The target is an RNA-binding protein from Caballeronia choica.

Target sequence: MADLWMGNVEPGTTDEEIKEFLIKYGFPPFDAIEHIEGDGSRPAVLLTFAGVGPEALRHLQPRVHDMFWKNHKINVQVMKDRSE

Starting minibinder sequence: NEEFEEVSDEGLSESQQIKKSIKKQAYYGIPGIIMEAMKKGVSKYSSEEKIIDVIIEVMAKMAGMKDLSLYKEFFKENPKIRKRFINEVRRRQ

All structures and changes in binding described here come from prediction, not measurement.

## Trial 1: G32A

Relative to the starting design, G32A makes the minibinder a better predicted binder. The starting design cannot be placed reliably on the target, whereas the variant docks with A32, in its first helix, against target K24. The added methyl group may both steady the helix and supply a small packing surface. This variant becomes the incumbent, the best design so far.

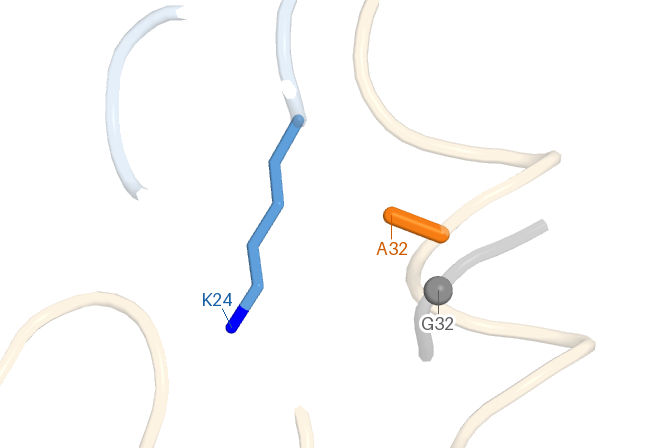
G32A beside target K24, with the old side chain in gray, the new one in orange and the target in blue. Each close-up shows one of several predicted models, with close polar atoms joined by dashes; the description keeps to bonds found in a majority of the models.

## Trial 2: Y28R and G64M

The pair Y28R and G64M is predicted to be strongly affinity-reducing. In the incumbent, Y28 of helix 1 rests on target R63, and loop residue G64 grazes target W69, K70 and N71. The variant has no dependable binding mode. An arginine facing R63 could be repelled, but the effects of the two mutations cannot be separated. Neither is kept.

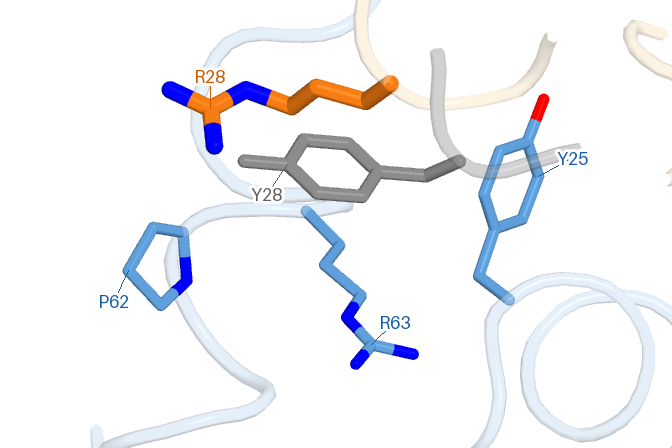
Y28R with target Y25, P62 and R63.

## Trial 3: E6Q and I18M

Swapped into the incumbent, E6Q and I18M leave computed binding about the same. Binder loop residue E6 only brushes target P62, and Q6 makes no lasting contact. In helix 1, M18 lies against target F68 just as I18 does, suggesting that either hydrophobic side chain can cover the ring. The incumbent stands.

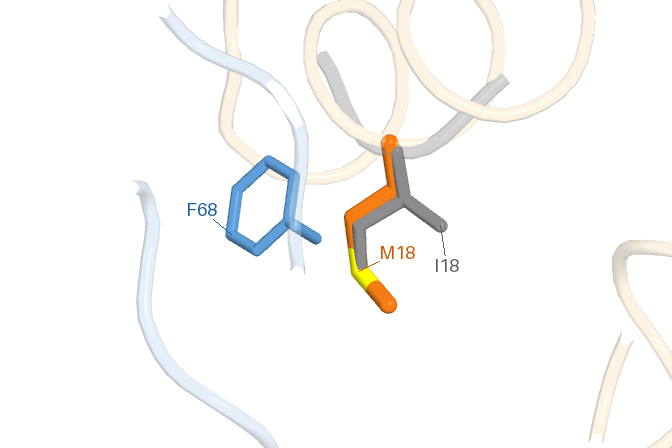
I18M with target F68.

## Trial 4: E48D

With E48D, the binder is expected to bind about as tightly. This helix 2 position has no steady contact with the target as either acid, which probably explains the tolerance. Elsewhere, binder K24 gains packing against target M67 without evident benefit. The mutation is not retained.

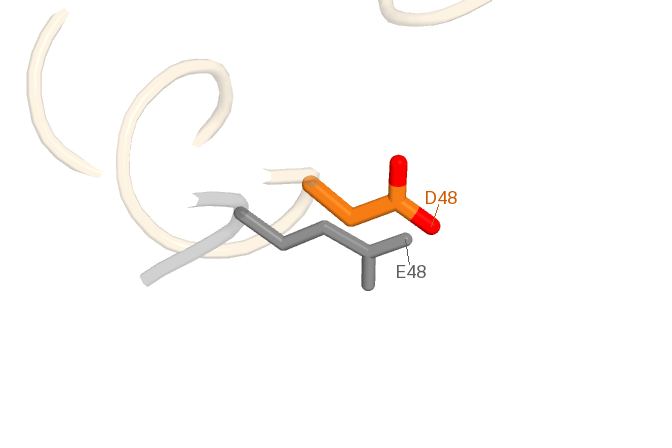
E48D, with no target residue near enough to be drawn.

## Trial 5: D9N and S21D

Relative to the incumbent, D9N and S21D give a far poorer predicted binder. Binder loop residue D9 forms a salt bridge with target K73 while lying near the like-charged target D66. S21 of helix 1 sits against target M67 and F68 and hydrogen-bonds to the F68 backbone. The variant no longer docks reliably and is discarded. Asparagine cannot keep the salt bridge, and aspartate cannot donate a hydrogen bond as serine can, so either mutation may contribute.

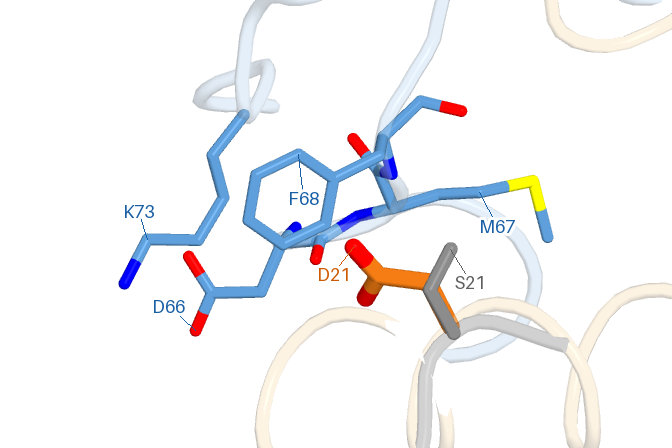
S21D, laid onto the earlier design's pose, with target D66, M67, F68 and K73.

## Trial 6: K24V

The prediction for K24V is a large reduction in affinity. Binder K24, in helix 1, hydrogen-bonds to the backbone of target P62 and H65, and with valine there is no well-defined complex. Valine lacks both the reach and the amino group that suit lysine to backbone carbonyls, and it is less favorable in a helix. The lysine stays.

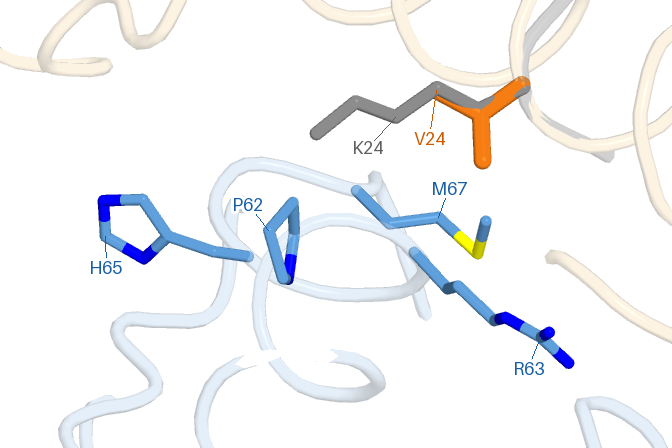
Binder K24V, laid onto the earlier design's pose, with target P62, R63, H65 and M67.

## Trial 7: G64E

Introduced into the incumbent, G64E does not appreciably alter modelled binding. Where the binder's loop glycine only skims target W69, K70 and N71, glutamate lies along K70 and forms a salt bridge with it. It also comes close to target E17, so attraction and repulsion may cancel. The mutation is not carried forward.

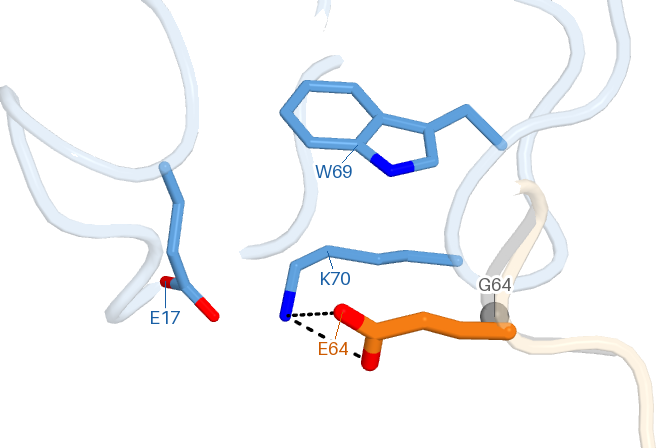
G64E with target E17, W69 and K70.

## Trial 8: I18D

With I18D, the binder is expected to bind far less tightly. I18 of helix 1 covers target F68, and the aspartate variant cannot be placed with confidence. Since methionine is tolerated here in trial 3, the requirement seems to be a nonpolar surface against the ring, where a charge would be costly to bury. I18 is retained.

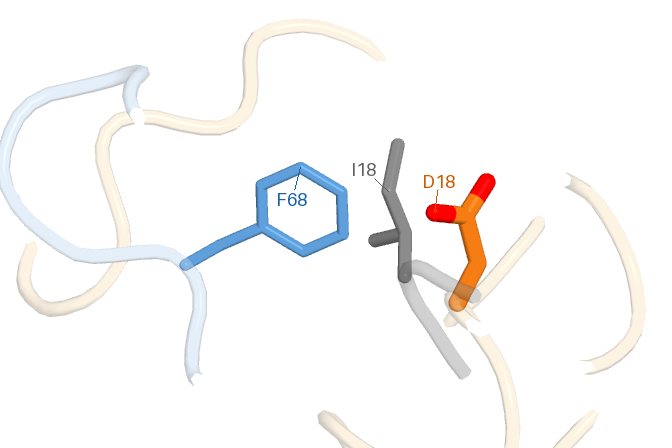
I18D with target F68.

## Trial 9: A63G

Relative to the incumbent, A63G yields a roughly equivalent predicted binder. This helix 2 residue makes a backbone-to-backbone hydrogen bond with target K70 as either alanine or glycine. That bond needs no side chain, which may be why the methyl group is dispensable in this design. The incumbent keeps A63.

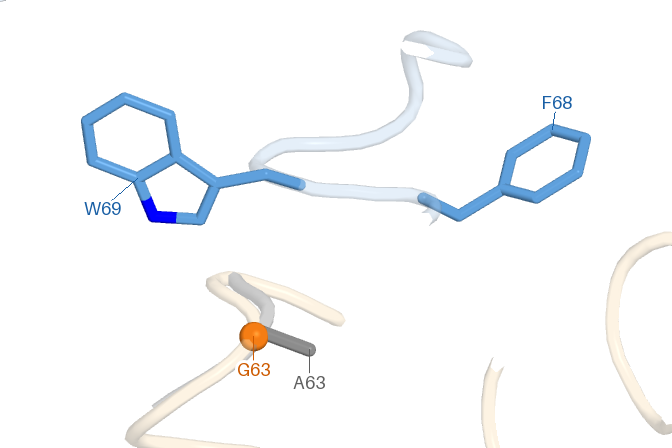
A63G with target F68 and W69.

## Trial 10: Y28E

Y28E is computed to be strongly affinity-reducing. Binder Y28 leans on target R63, and the glutamate variant has no reliable placement. An acid might seem a natural partner for arginine, but opposite charge apparently cannot replace the broad face of the tyrosine ring. The mutation is dropped.

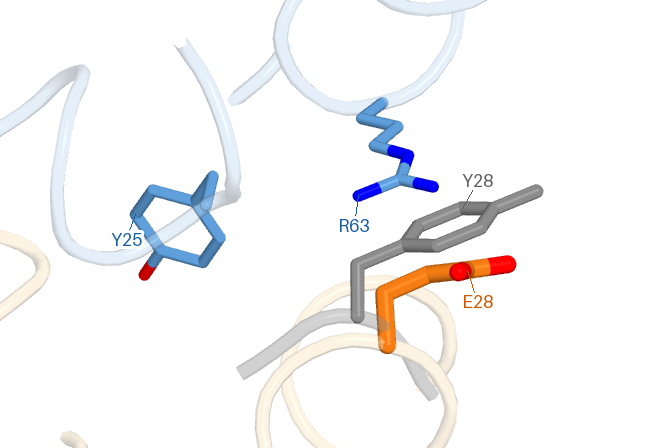
Y28E, laid onto the earlier design's pose, with target Y25 and R63.

## Trial 11: Y28M

Swapped into the incumbent, Y28M severely impairs predicted binding. The ring that meets target R63 is gone, and no convincing complex emerges. Methionine is sizeable and nonpolar, so hydrophobicity alone seems insufficient. A flat aromatic group, a common partner for arginine, may be what matters. Y28 stays.

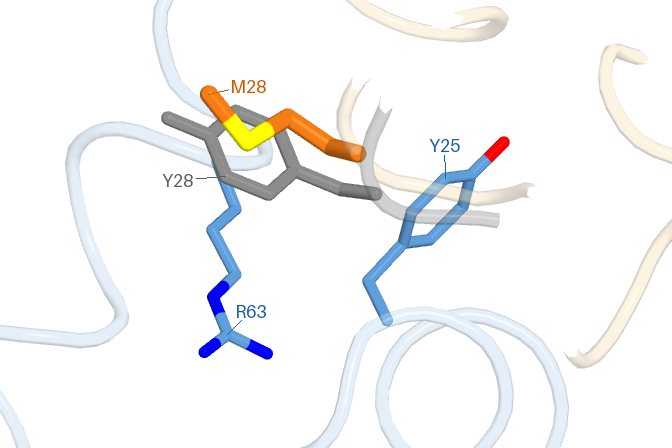
Y28M with target Y25 and R63.

## Trial 12: D9R

With D9R, the binder is expected to bind less tightly. The binder's loop loses its salt bridge to target K73, and R9 finds no steady partner, not even the acidic target D66. This suggests that the attraction to K73 is worth more than relief from the like charge of D66. D9 is kept.

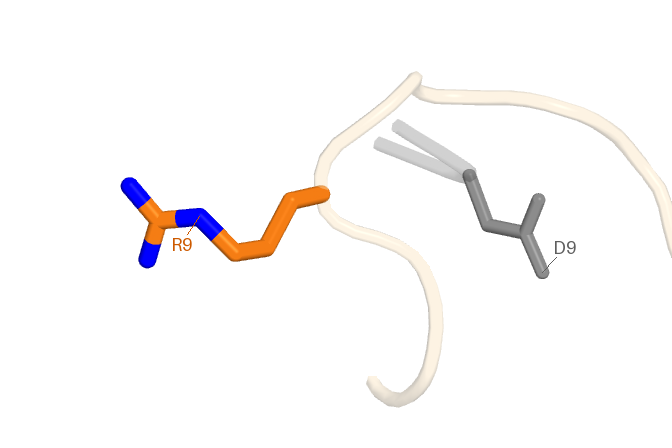
D9R, with the old binder laid onto the new pose and no target residue near enough to be drawn.

## Trial 13: K24M and A63Y

Relative to the incumbent, K24M and A63Y make a much poorer binder in the prediction. Binder K24 ordinarily hydrogen-bonds to the backbone of target P62 and H65, and binder A63 to that of target K70, but the variant has no settled binding mode. Methionine lacks lysine's amino group, while tyrosine may crowd a spot where the two backbones meet. Neither cause is isolated, and both mutations are set aside.

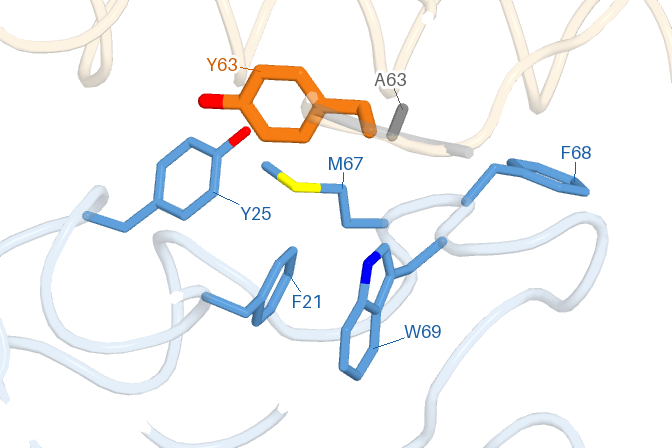
A63Y, laid onto the earlier design's pose, with target F21, Y25, M67, F68 and W69.

## Trial 14: Y28G

The computed effect of Y28G is a large loss of affinity. Glycine removes the binder side chain that contacts target R63, and docking becomes uncertain. It may also loosen helix 1, but helix-friendly glutamate and methionine fare badly too, so loss of the ring is the simpler common explanation. The incumbent is unchanged.

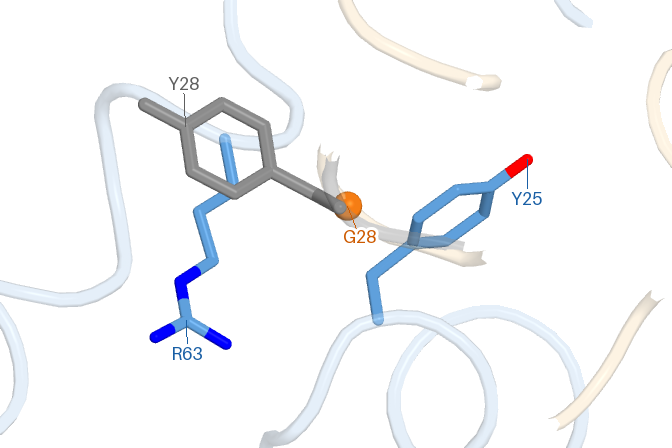
Y28G, laid onto the earlier design's pose, with target Y25 and R63.

## Trial 15: K24D and Y28L

Placed together in the incumbent, K24D and Y28L greatly weaken modelled binding. Helix 1 gives up both the lysine that bonds to the backbone of target P62 and H65 and the ring that meets target R63, and no trustworthy complex results. Both positions are sensitive to single mutations in earlier trials, so this pair says little about leucine itself. Neither mutation is adopted.

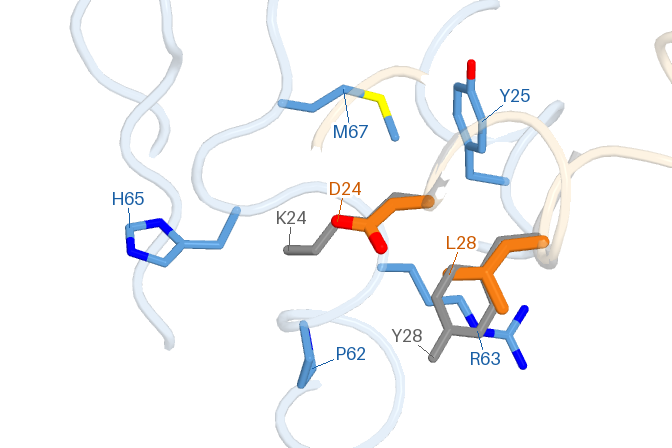
Binder K24D and Y28L, laid onto the earlier design's pose, with target Y25, P62, R63, H65 and M67.

## Trial 16: M62Q

With M62Q, the binder is expected to bind far more tightly. M62 of helix 2 rests against target K24. Glutamine instead settles against target F21 and Y25, hydrogen-bonds to Y25, and makes a backbone-to-backbone hydrogen bond with target K70.

Other contacts shift as well: binder Q25 moves from target Y25 to M67, binder Y28 gains contact with target Y25, and binder A63 with target F68. A polar tip that can bond at the edge of this aromatic patch plausibly seats both helices better. The variant becomes the incumbent.

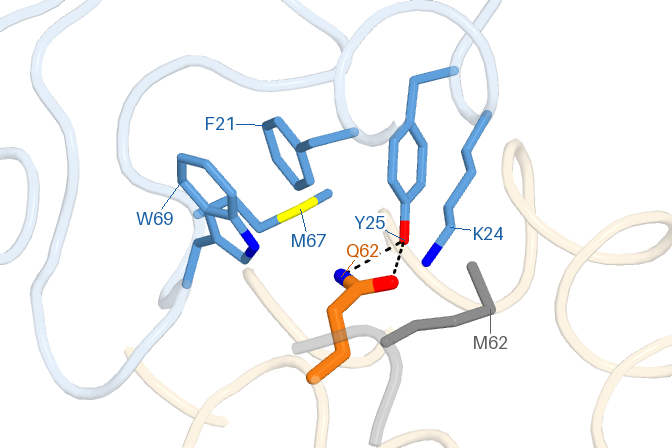
M62Q with target F21, K24, Y25, M67 and W69.

## Trial 17: A63V

Relative to the new incumbent, A63V gives a far poorer predicted binder. Binder A63 here touches target F68 and shares a backbone hydrogen bond with target N71, whereas valine touches target W69 and bonds to the backbone of target K70. Binder Q62 loses its packing against target F21 and Y25, as does binder D9 against target D66, although binder K24 gains contact with target M67. The branched side chain probably pushes its neighbor out of position. A63 is retained.

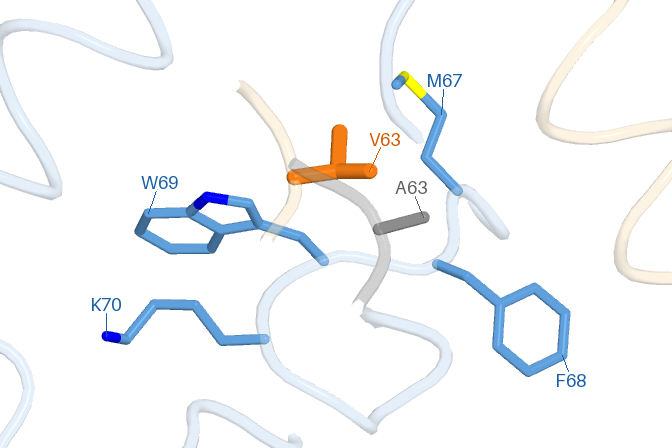
A63V with target M67, F68, W69 and K70.

## Trial 18: Y27I and Q62E

Together, Y27I and Q62E are predicted to be affinity-enhancing. Position 27 of helix 1 has no persistent target contact before or after. Binder E62 keeps the packing against target F21 and Y25, the hydrogen bond to Y25 and the backbone bond with target K70, and it adds a salt bridge to target K24. That charge pair is a plausible source of the gain, but an indirect effect of Y27I cannot be excluded. Both mutations enter the incumbent.

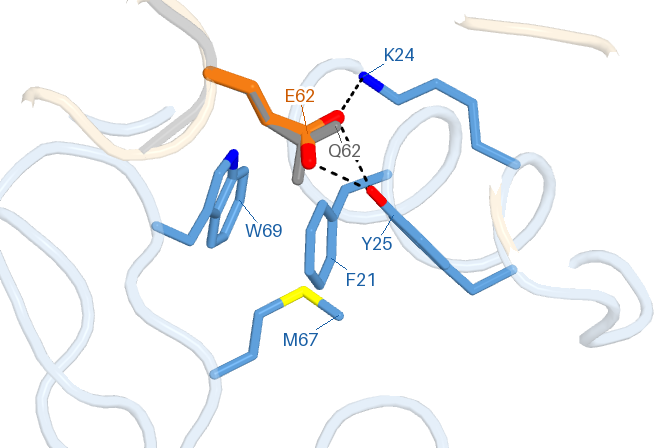
Q62E with target F21, K24, Y25, M67 and W69.

## Trial 19: E62M

Swapped into the incumbent, E62M sharply impairs computed binding. The restored methionine only brushes target K24, Y25 and W69, and it makes none of glutamate's polar bonds. Binder Q25 returns from target M67 to Y25, and binder A63 loses its contact with target F68 and its backbone bond with target N71. This largely reverses the rearrangement of trial 16, supporting the idea that a polar residue at position 62 organizes the surrounding interface. E62 stays.

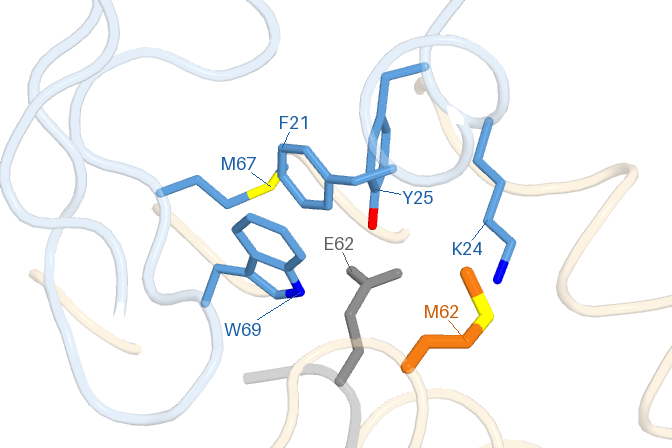
E62M with target F21, K24, Y25, M67 and W69.

## Final design

The best design is that of trial 18, which differs from the start by Y27I, G32A and M62E. It is predicted to bind far better than the starting design, and its interface is modelled with confidence.

Final sequence: NEEFEEVSDEGLSESQQIKKSIKKQAIYGIPAIIMEAMKKGVSKYSSEEKIIDVIIEVMAKEAGMKDLSLYKEFFKENPKIRKRFINEVRRRQ

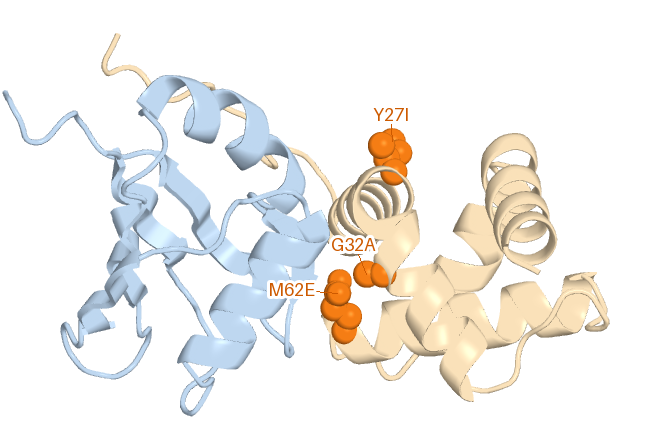
The whole final complex, with the target in pale blue, the binder in pale orange and the side chains that differ from the start as orange spheres.

## What the predictions favor

On binder helix 1, the predictions favor a hydrophobic residue at position 18, isoleucine or methionine, against target F68. They also favor lysine at 24 to reach the backbone of target P62 and H65, tyrosine at 28 against target Y25 and R63, and alanine over glycine at 32, beside target K24. Binder S21 hydrogen-bonds to the backbone of target F68, though it is never mutated alone. Binder Q17 and M65 also contact F68, and binder Q25 meets target M67, but these positions are untested.

On helix 2, position 62 does best with a long polar side chain that lies against target F21 and Y25 and hydrogen-bonds to Y25. Glutamine and glutamate both serve, and glutamate also pairs with target K24. Position 63 appears to need a small residue, so that the binder's backbone can approach target K70 and N71. In the loop before helix 1, aspartate is preferred to arginine at position 9, opposite target K73.

The predictions argue against an acid at binder position 18, replacement of binder K24 or Y28, methionine at 62 and added bulk at 63. A charge chosen only to complement a nearby target residue is not enough: glutamate cannot stand in for the ring at 28, and at 64, where it also approaches a target acid, it brings no predicted gain.